Biochemist: How does a minibinder grip a site that mixes lysines and arginines with a tryptophan and a loop of small side chains? The target is a YdhG-like domain-containing protein from Flavobacteriia, possibly just one domain of it.

Target sequence: MGELNVTTSPEFEAKILSYPDFVGEQMKFLRELIIEVAKETPEVTNLEQVLKWGEPSFLNKNGSTLRMDWKEKTPTQYQMYFKCTSRLIETFKLVFGDLFKYEKNRAIIFQLDQEIPVTELKKCIRATLMYHKVKNDLTLEI

Starting binder: MDYAAMTSDELERRADELIALMVLNGDGPEYDAQLKEIWRASSDPEIRSKVWEALRDDEPEFFQQ

Co-folded model of the target and the binder:
Amino acid sequence: MGELNVTTSPEFEAKILSYPDFVGEQMKFLRELIIEVAKETPEVTNLEQVLKWGEPSFLNKNGSTLRMDWKEKTPTQYQMYFKCTSRLIETFKLVFGDLFKYEKNRAIIFQLDQEIPVTELKKCIRATLMYHKVKNDLTLEI
Amino acid sequence: MDYAAMTSDELERRADELIALMVLNGDGPEYDAQLKEIWRASSDPEIRSKVWEALRDDEPEFFQQ
């Protein structure tokens, strides 16, 4: 049985627990959704949860680094980050349009009171976790 | 390309061009090298931030992680 191996640094756990109460559940939800997509993706056999540049980061060998954070300067929103030199955000814009709010070529932005379009976000997460395997496909197999 | 001779406007336009090429063609060591040279040639915080965002995953050692 090819189960997913998840490793987590102590700094990652501390960061997750450090978010203010009003956004803490949203950050935990994003984390669990990323893990869920990794479990559903047979090629992803290891997922490393680490802190990079103070941001919770998700690494695996098949994918581009996926990040998430909440920033004090913009307290009413939280973000998922994607490598800005990849085709990820550009492709998400092409496929999903204004279903998501984007920041430049680097982020999907969520508002605290927003209902997340989970089915579509899972496709973005999968494309990121599989990026090196799907990057030559026109729409990243979304 | 002589980045030390470029103005801030020229450096920024070249960084934007390199990032667009990386999106179009994929990452590569030649693109990384050019962006590092732009970072070294510029003291403009906006240009440096742009280069940092583009390279922070692939070249963490360059920025002191």

Structural biologist: It has to accommodate charged and polar groups while covering nonpolar surface. All the structures and effects on binding here are computed, not measured.

Biochemist: Start with W to F at position 52, in the binder's third helix.

Structural biologist: The tryptophan rests against target W53. This mutant is predicted to bind far better and becomes the parent, the design that further mutations build on. F52 keeps that contact, and binder E53 gains a salt bridge to target R67. The smaller ring may let the helix settle more comfortably.

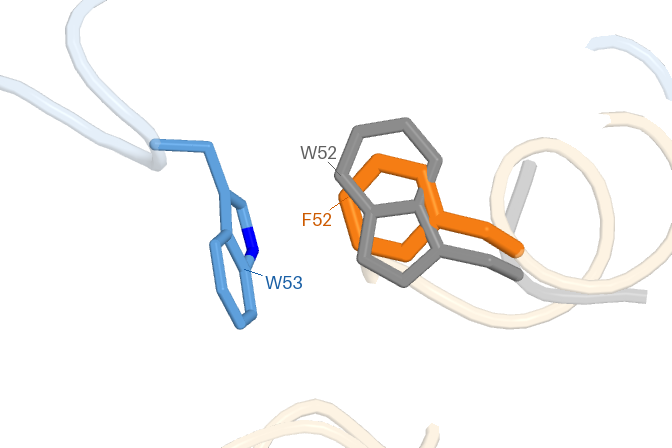
W to F at position 52 beside target W53, with the old side chain gray, the new one orange and the target blue. These views use one predicted model apiece and draw its polar contacts as dashes; some don't hold up in repeat predictions, and the text doesn't count them.

Biochemist: What about V to I at position 51 with F to Y at position 52?

Structural biologist: V51 has no stable target contact, while F52 meets target W53. The pair gives a large predicted loss. No reliable pose emerges, so contacts cannot explain it.

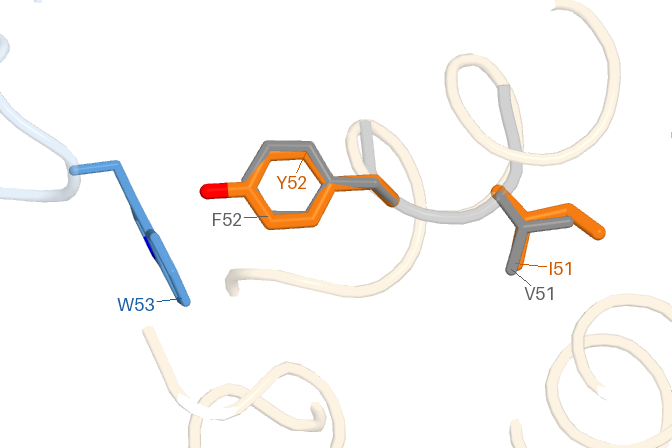
V to I at position 51 and F to Y at position 52, overlaid on the parent's pose, with target W53.

Biochemist: And R to D at position 56 with D to L at position 57?

Structural biologist: R56 lies against target W53 and R67 and pairs with target E55, despite positive charges nearby. D57 grazes target T65 and K83. The mutant comes out far behind in the prediction, without a dependable pose. An acid facing target E55 could be repelled, though either mutation may be responsible.

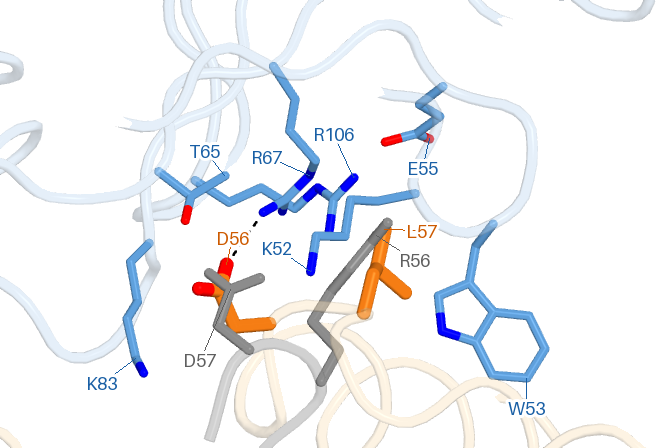
R to D at position 56 and D to L at position 57, with target K52, W53, E55, T65, R67, K83 and R106.

Biochemist: What does A to M at position 54 do?

Structural biologist: This third-helix alanine only brushes target C84 and T85. With methionine, the design is predicted to bind much worse, and its placement is uncertain. Perhaps the longer side chain is hard to accommodate in this parent.

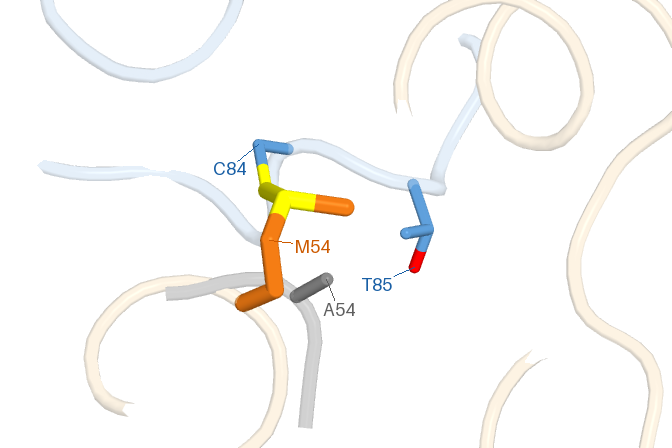
A to M at position 54, with target C84 and T85.

Biochemist: Take E to D at position 53 with F to W at position 63.

Structural biologist: Binder E53 forms salt bridges with target R67 and R106, and F63 leans on target W53. The predicted loss is large, with no clear pose. Aspartate may fall short of the arginines, or tryptophan may be too bulky.

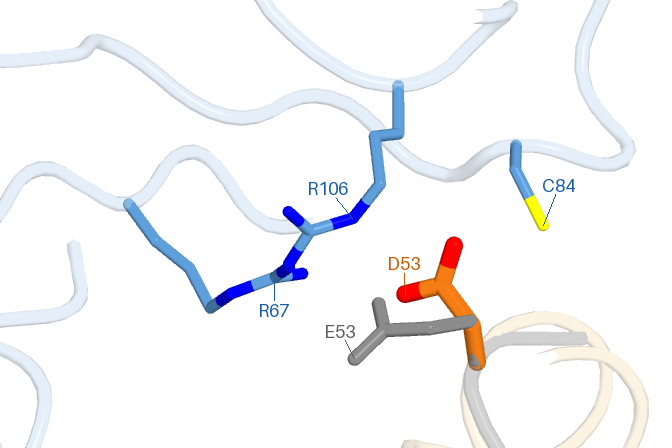
E to D at position 53, overlaid on the parent's pose, with target R67, C84 and R106.

Biochemist: How about V to K at position 23 and R to K at position 56?

Structural biologist: V23, in the first helix, covers target T85, S86 and R87, while R56 contacts target W53, E55 and R67. The prediction puts this mutant far behind and cannot place it reliably. Lysine near target R87 might be repelled, and position 56 might need arginine's flat guanidinium group.

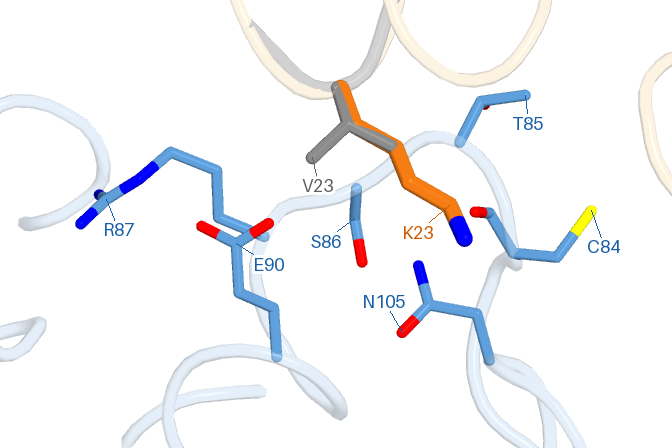
V to K at position 23, overlaid on the parent's pose, with target residues including T85, S86 and R87.

Biochemist: And F to V at position 52 with D to T at position 57?

Structural biologist: F52 sits against target W53, and D57 skims target T65 and K83. Predicted binding is much worse, with no trustworthy pose. Valine may not reach the target's tryptophan, but the lost negative charge could also matter.

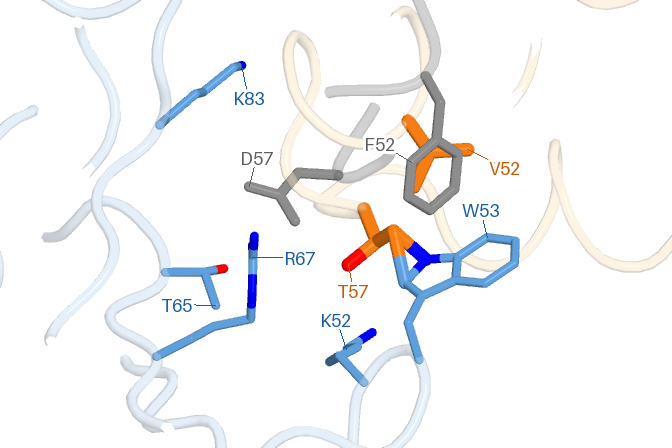
F to V at position 52 and D to T at position 57, with target K52, W53, T65, R67 and K83.

Biochemist: What happens with F to Y at position 52 alone?

Structural biologist: That adds only a hydroxyl to the ring touching target W53. It brings a large predicted loss and an unresolved pose, even without the mutation at position 51. The hydroxyl may be crowded or lack a hydrogen-bond partner.

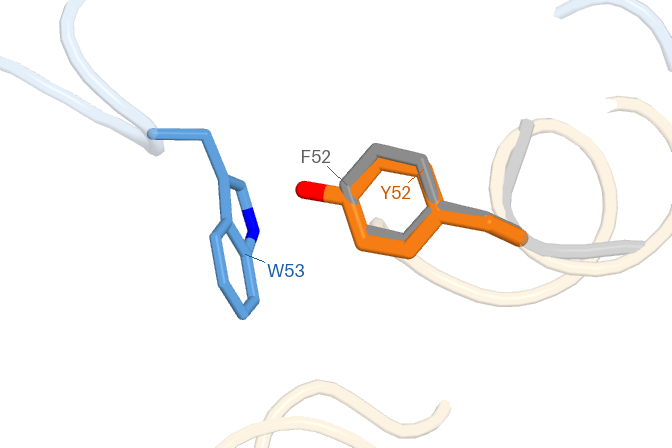
F to Y at position 52, overlaid on the parent's pose, with target W53.

Biochemist: Now I to Q at position 19 with A to M at position 54.

Structural biologist: Both old residues make only glancing contact with target C84 and T85. The mutant comes out ahead in the prediction, and both mutations join the parent. Q19 hydrogen-bonds to the backbone of target C84, while M54 nestles against target C84 and T85. Since methionine alone fares badly, glutamine makes the difference here, possibly by holding that loop where methionine can fit.

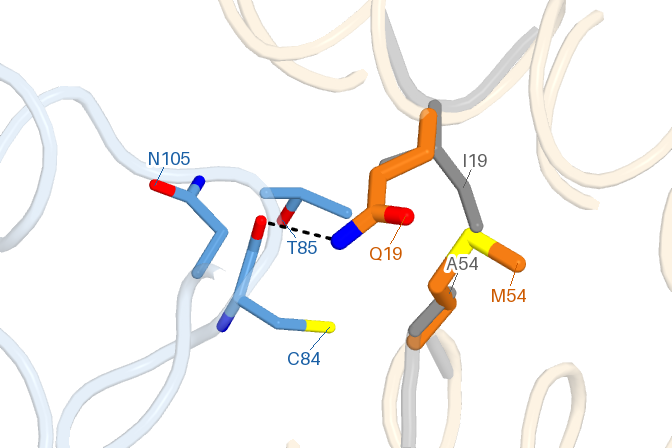
I to Q at position 19 and A to M at position 54, with target C84, T85 and N105.

Biochemist: What of F to R at position 52 with Q to L at position 64?

Structural biologist: F52 presses on target W53, which Q64 scarcely reaches. This is a large predicted loss. R52 still meets the tryptophan, and L64 has no lasting contact. Hydrogen bonds shift elsewhere, and binder D58 loses its salt bridge to target K83. Another positive charge probably suits this basic site poorly, although arginine's effect is not isolated.

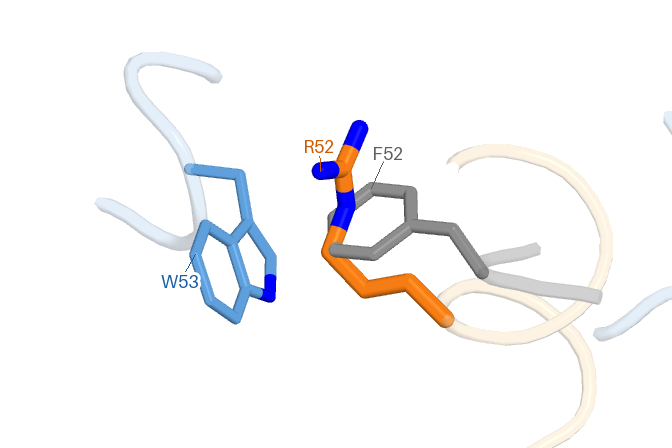
F to R at position 52, with target W53.

Biochemist: And D to I at position 32 with P to E at position 60?

Structural biologist: D32, in the second helix, has no regular target partner, and the loop residue P60 grazes target W53. The result is a predicted gain, making this the parent. E60 pairs with target K52 and lies against target W53, and binder R56 gains a backbone hydrogen bond with that tryptophan. I32 stays out of contact, so glutamate is the likelier contributor, but neither mutation is tested alone.

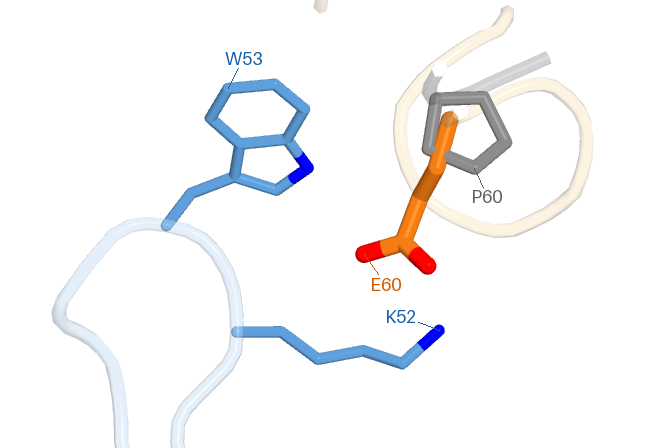
P to E at position 60, with target K52 and W53.

Biochemist: How does F to Y at position 52 fare in this parent?

Structural biologist: F52 still rests on target W53. Tyrosine is again predicted to bind far worse. This time the ring visibly keeps its contact, while binder E53 loses touch with target C84. That small change hardly explains the size of the loss.

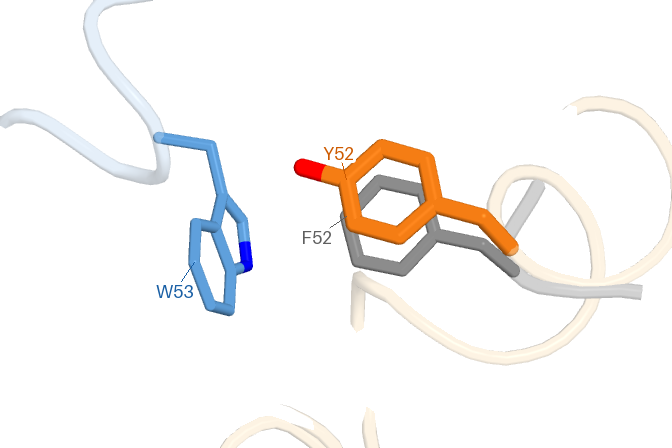
F to Y at position 52, with target W53.

Biochemist: Consider R to K at position 48 with M to V at position 54.

Structural biologist: R48 makes no consistent contact, whereas M54 covers target C84 and T85. The mutant falls far behind in the prediction. K48 remains unengaged, V54 reaches only target C84, and binder V23 loses target S86 and R87. Short, branched valine may fit the loop less well, though the lysine's part is unknown.

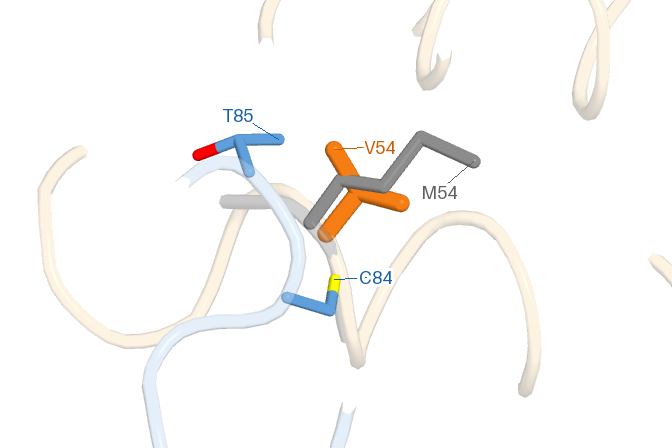
M to V at position 54, with target C84 and T85.

Biochemist: What about D to H at position 27?

Structural biologist: This loop aspartate forms a salt bridge with target K83 and a hydrogen bond with target T85. Replacing it causes a large predicted loss and leaves no convincing pose. Mostly neutral histidine presumably cannot do the carboxylate's two jobs.

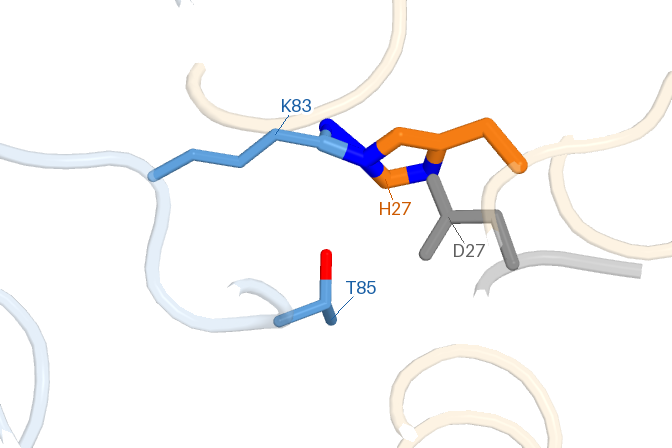
D to H at position 27, with target K83 and T85.

Biochemist: And D to I at position 58 with F to Q at position 63?

Structural biologist: D58 also pairs with target K83, and F63 flanks target W53. The mutant is predicted to bind much worse. I58 meets target T85, Q63 has no steady partner, and amid other rearrangements binder Q19 loses its hydrogen bond. Removing either the charge or the ring could unsettle the interface.

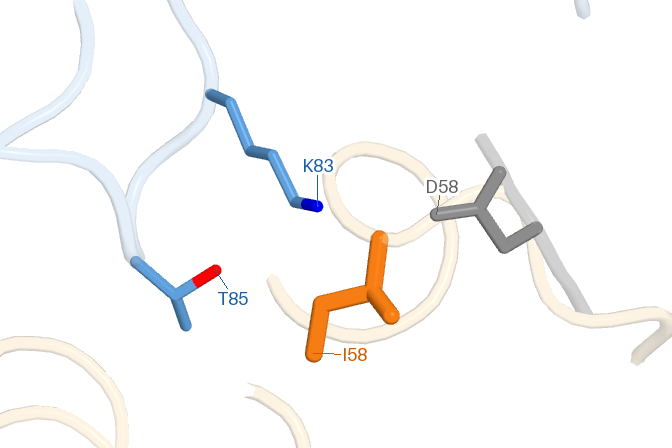
D to I at position 58, with the parent overlaid on the mutant's pose, beside target K83 and T85.

Biochemist: What does Q to V at position 19 do?

Structural biologist: Q19 hydrogen-bonds to the backbone of target C84. Valine comes out far behind in the prediction. It touches target T85, while binder V23 loses target S86 and binder E53 loses target C84. Its side chain cannot hydrogen-bond, which supports the idea that glutamine anchors this loop.

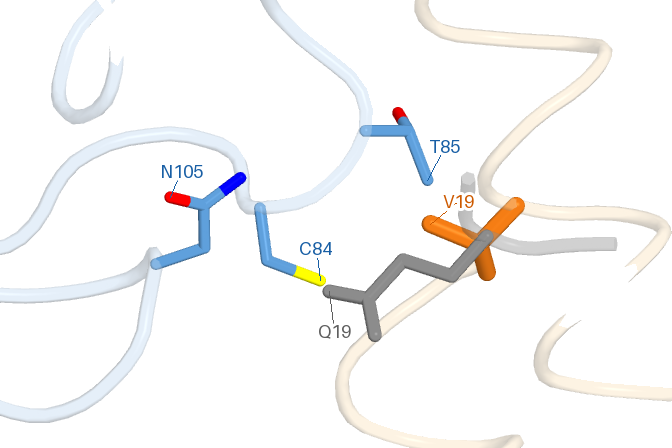
Q to V at position 19, with target C84, T85 and N105.

Biochemist: Which design is best overall?

Structural biologist: The one combining I to Q at position 19, D to I at position 32, W to F at position 52, A to M at position 54 and P to E at position 60. It is predicted to bind far better than the starting binder, with a confidently modelled interface.

Its sequence: MDYAAMTSDELERRADELQALMVLNGDGPEYIAQLKEIWRASSDPEIRSKVFEMLRDDEEEFFQQ

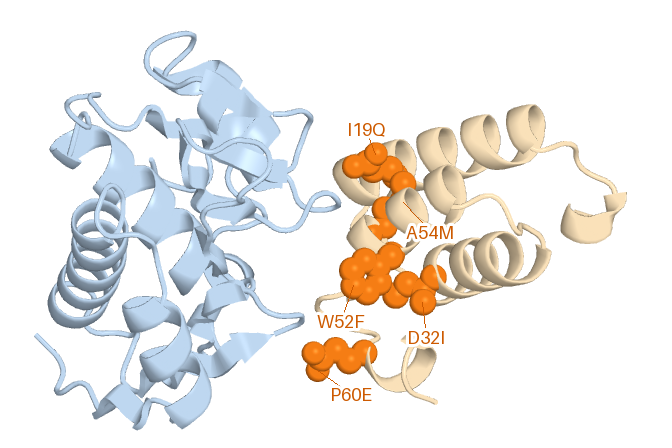
The final complex, with the target pale blue, the binder pale orange and side chains differing from the start as orange spheres.

Biochemist: So what does this target want from a binder?

Structural biologist: The predictions favor acids facing its positive charges: binder D27 and D58 at target K83, binder E53 at target R67 and R106, binder D57 at target R67, and binder E60 at target K52. They favor surrounding target W53 with binder F52, F63 and R56, whose charge also pairs with target E55. Along the target's C84 to R87 stretch, they favor nonpolar packing from binder M22, V23 and M54, with a hydrogen bond from binder Q19.

Single mutations give the clearest support to phenylalanine at 52, aspartate at 27 and glutamine at 19. They argue against tryptophan or tyrosine at 52, histidine at 27, and methionine at 54 without that glutamine. More tentatively, the paired mutations argue against removing or shortening interface acids, or adding positive charge opposite this already basic site.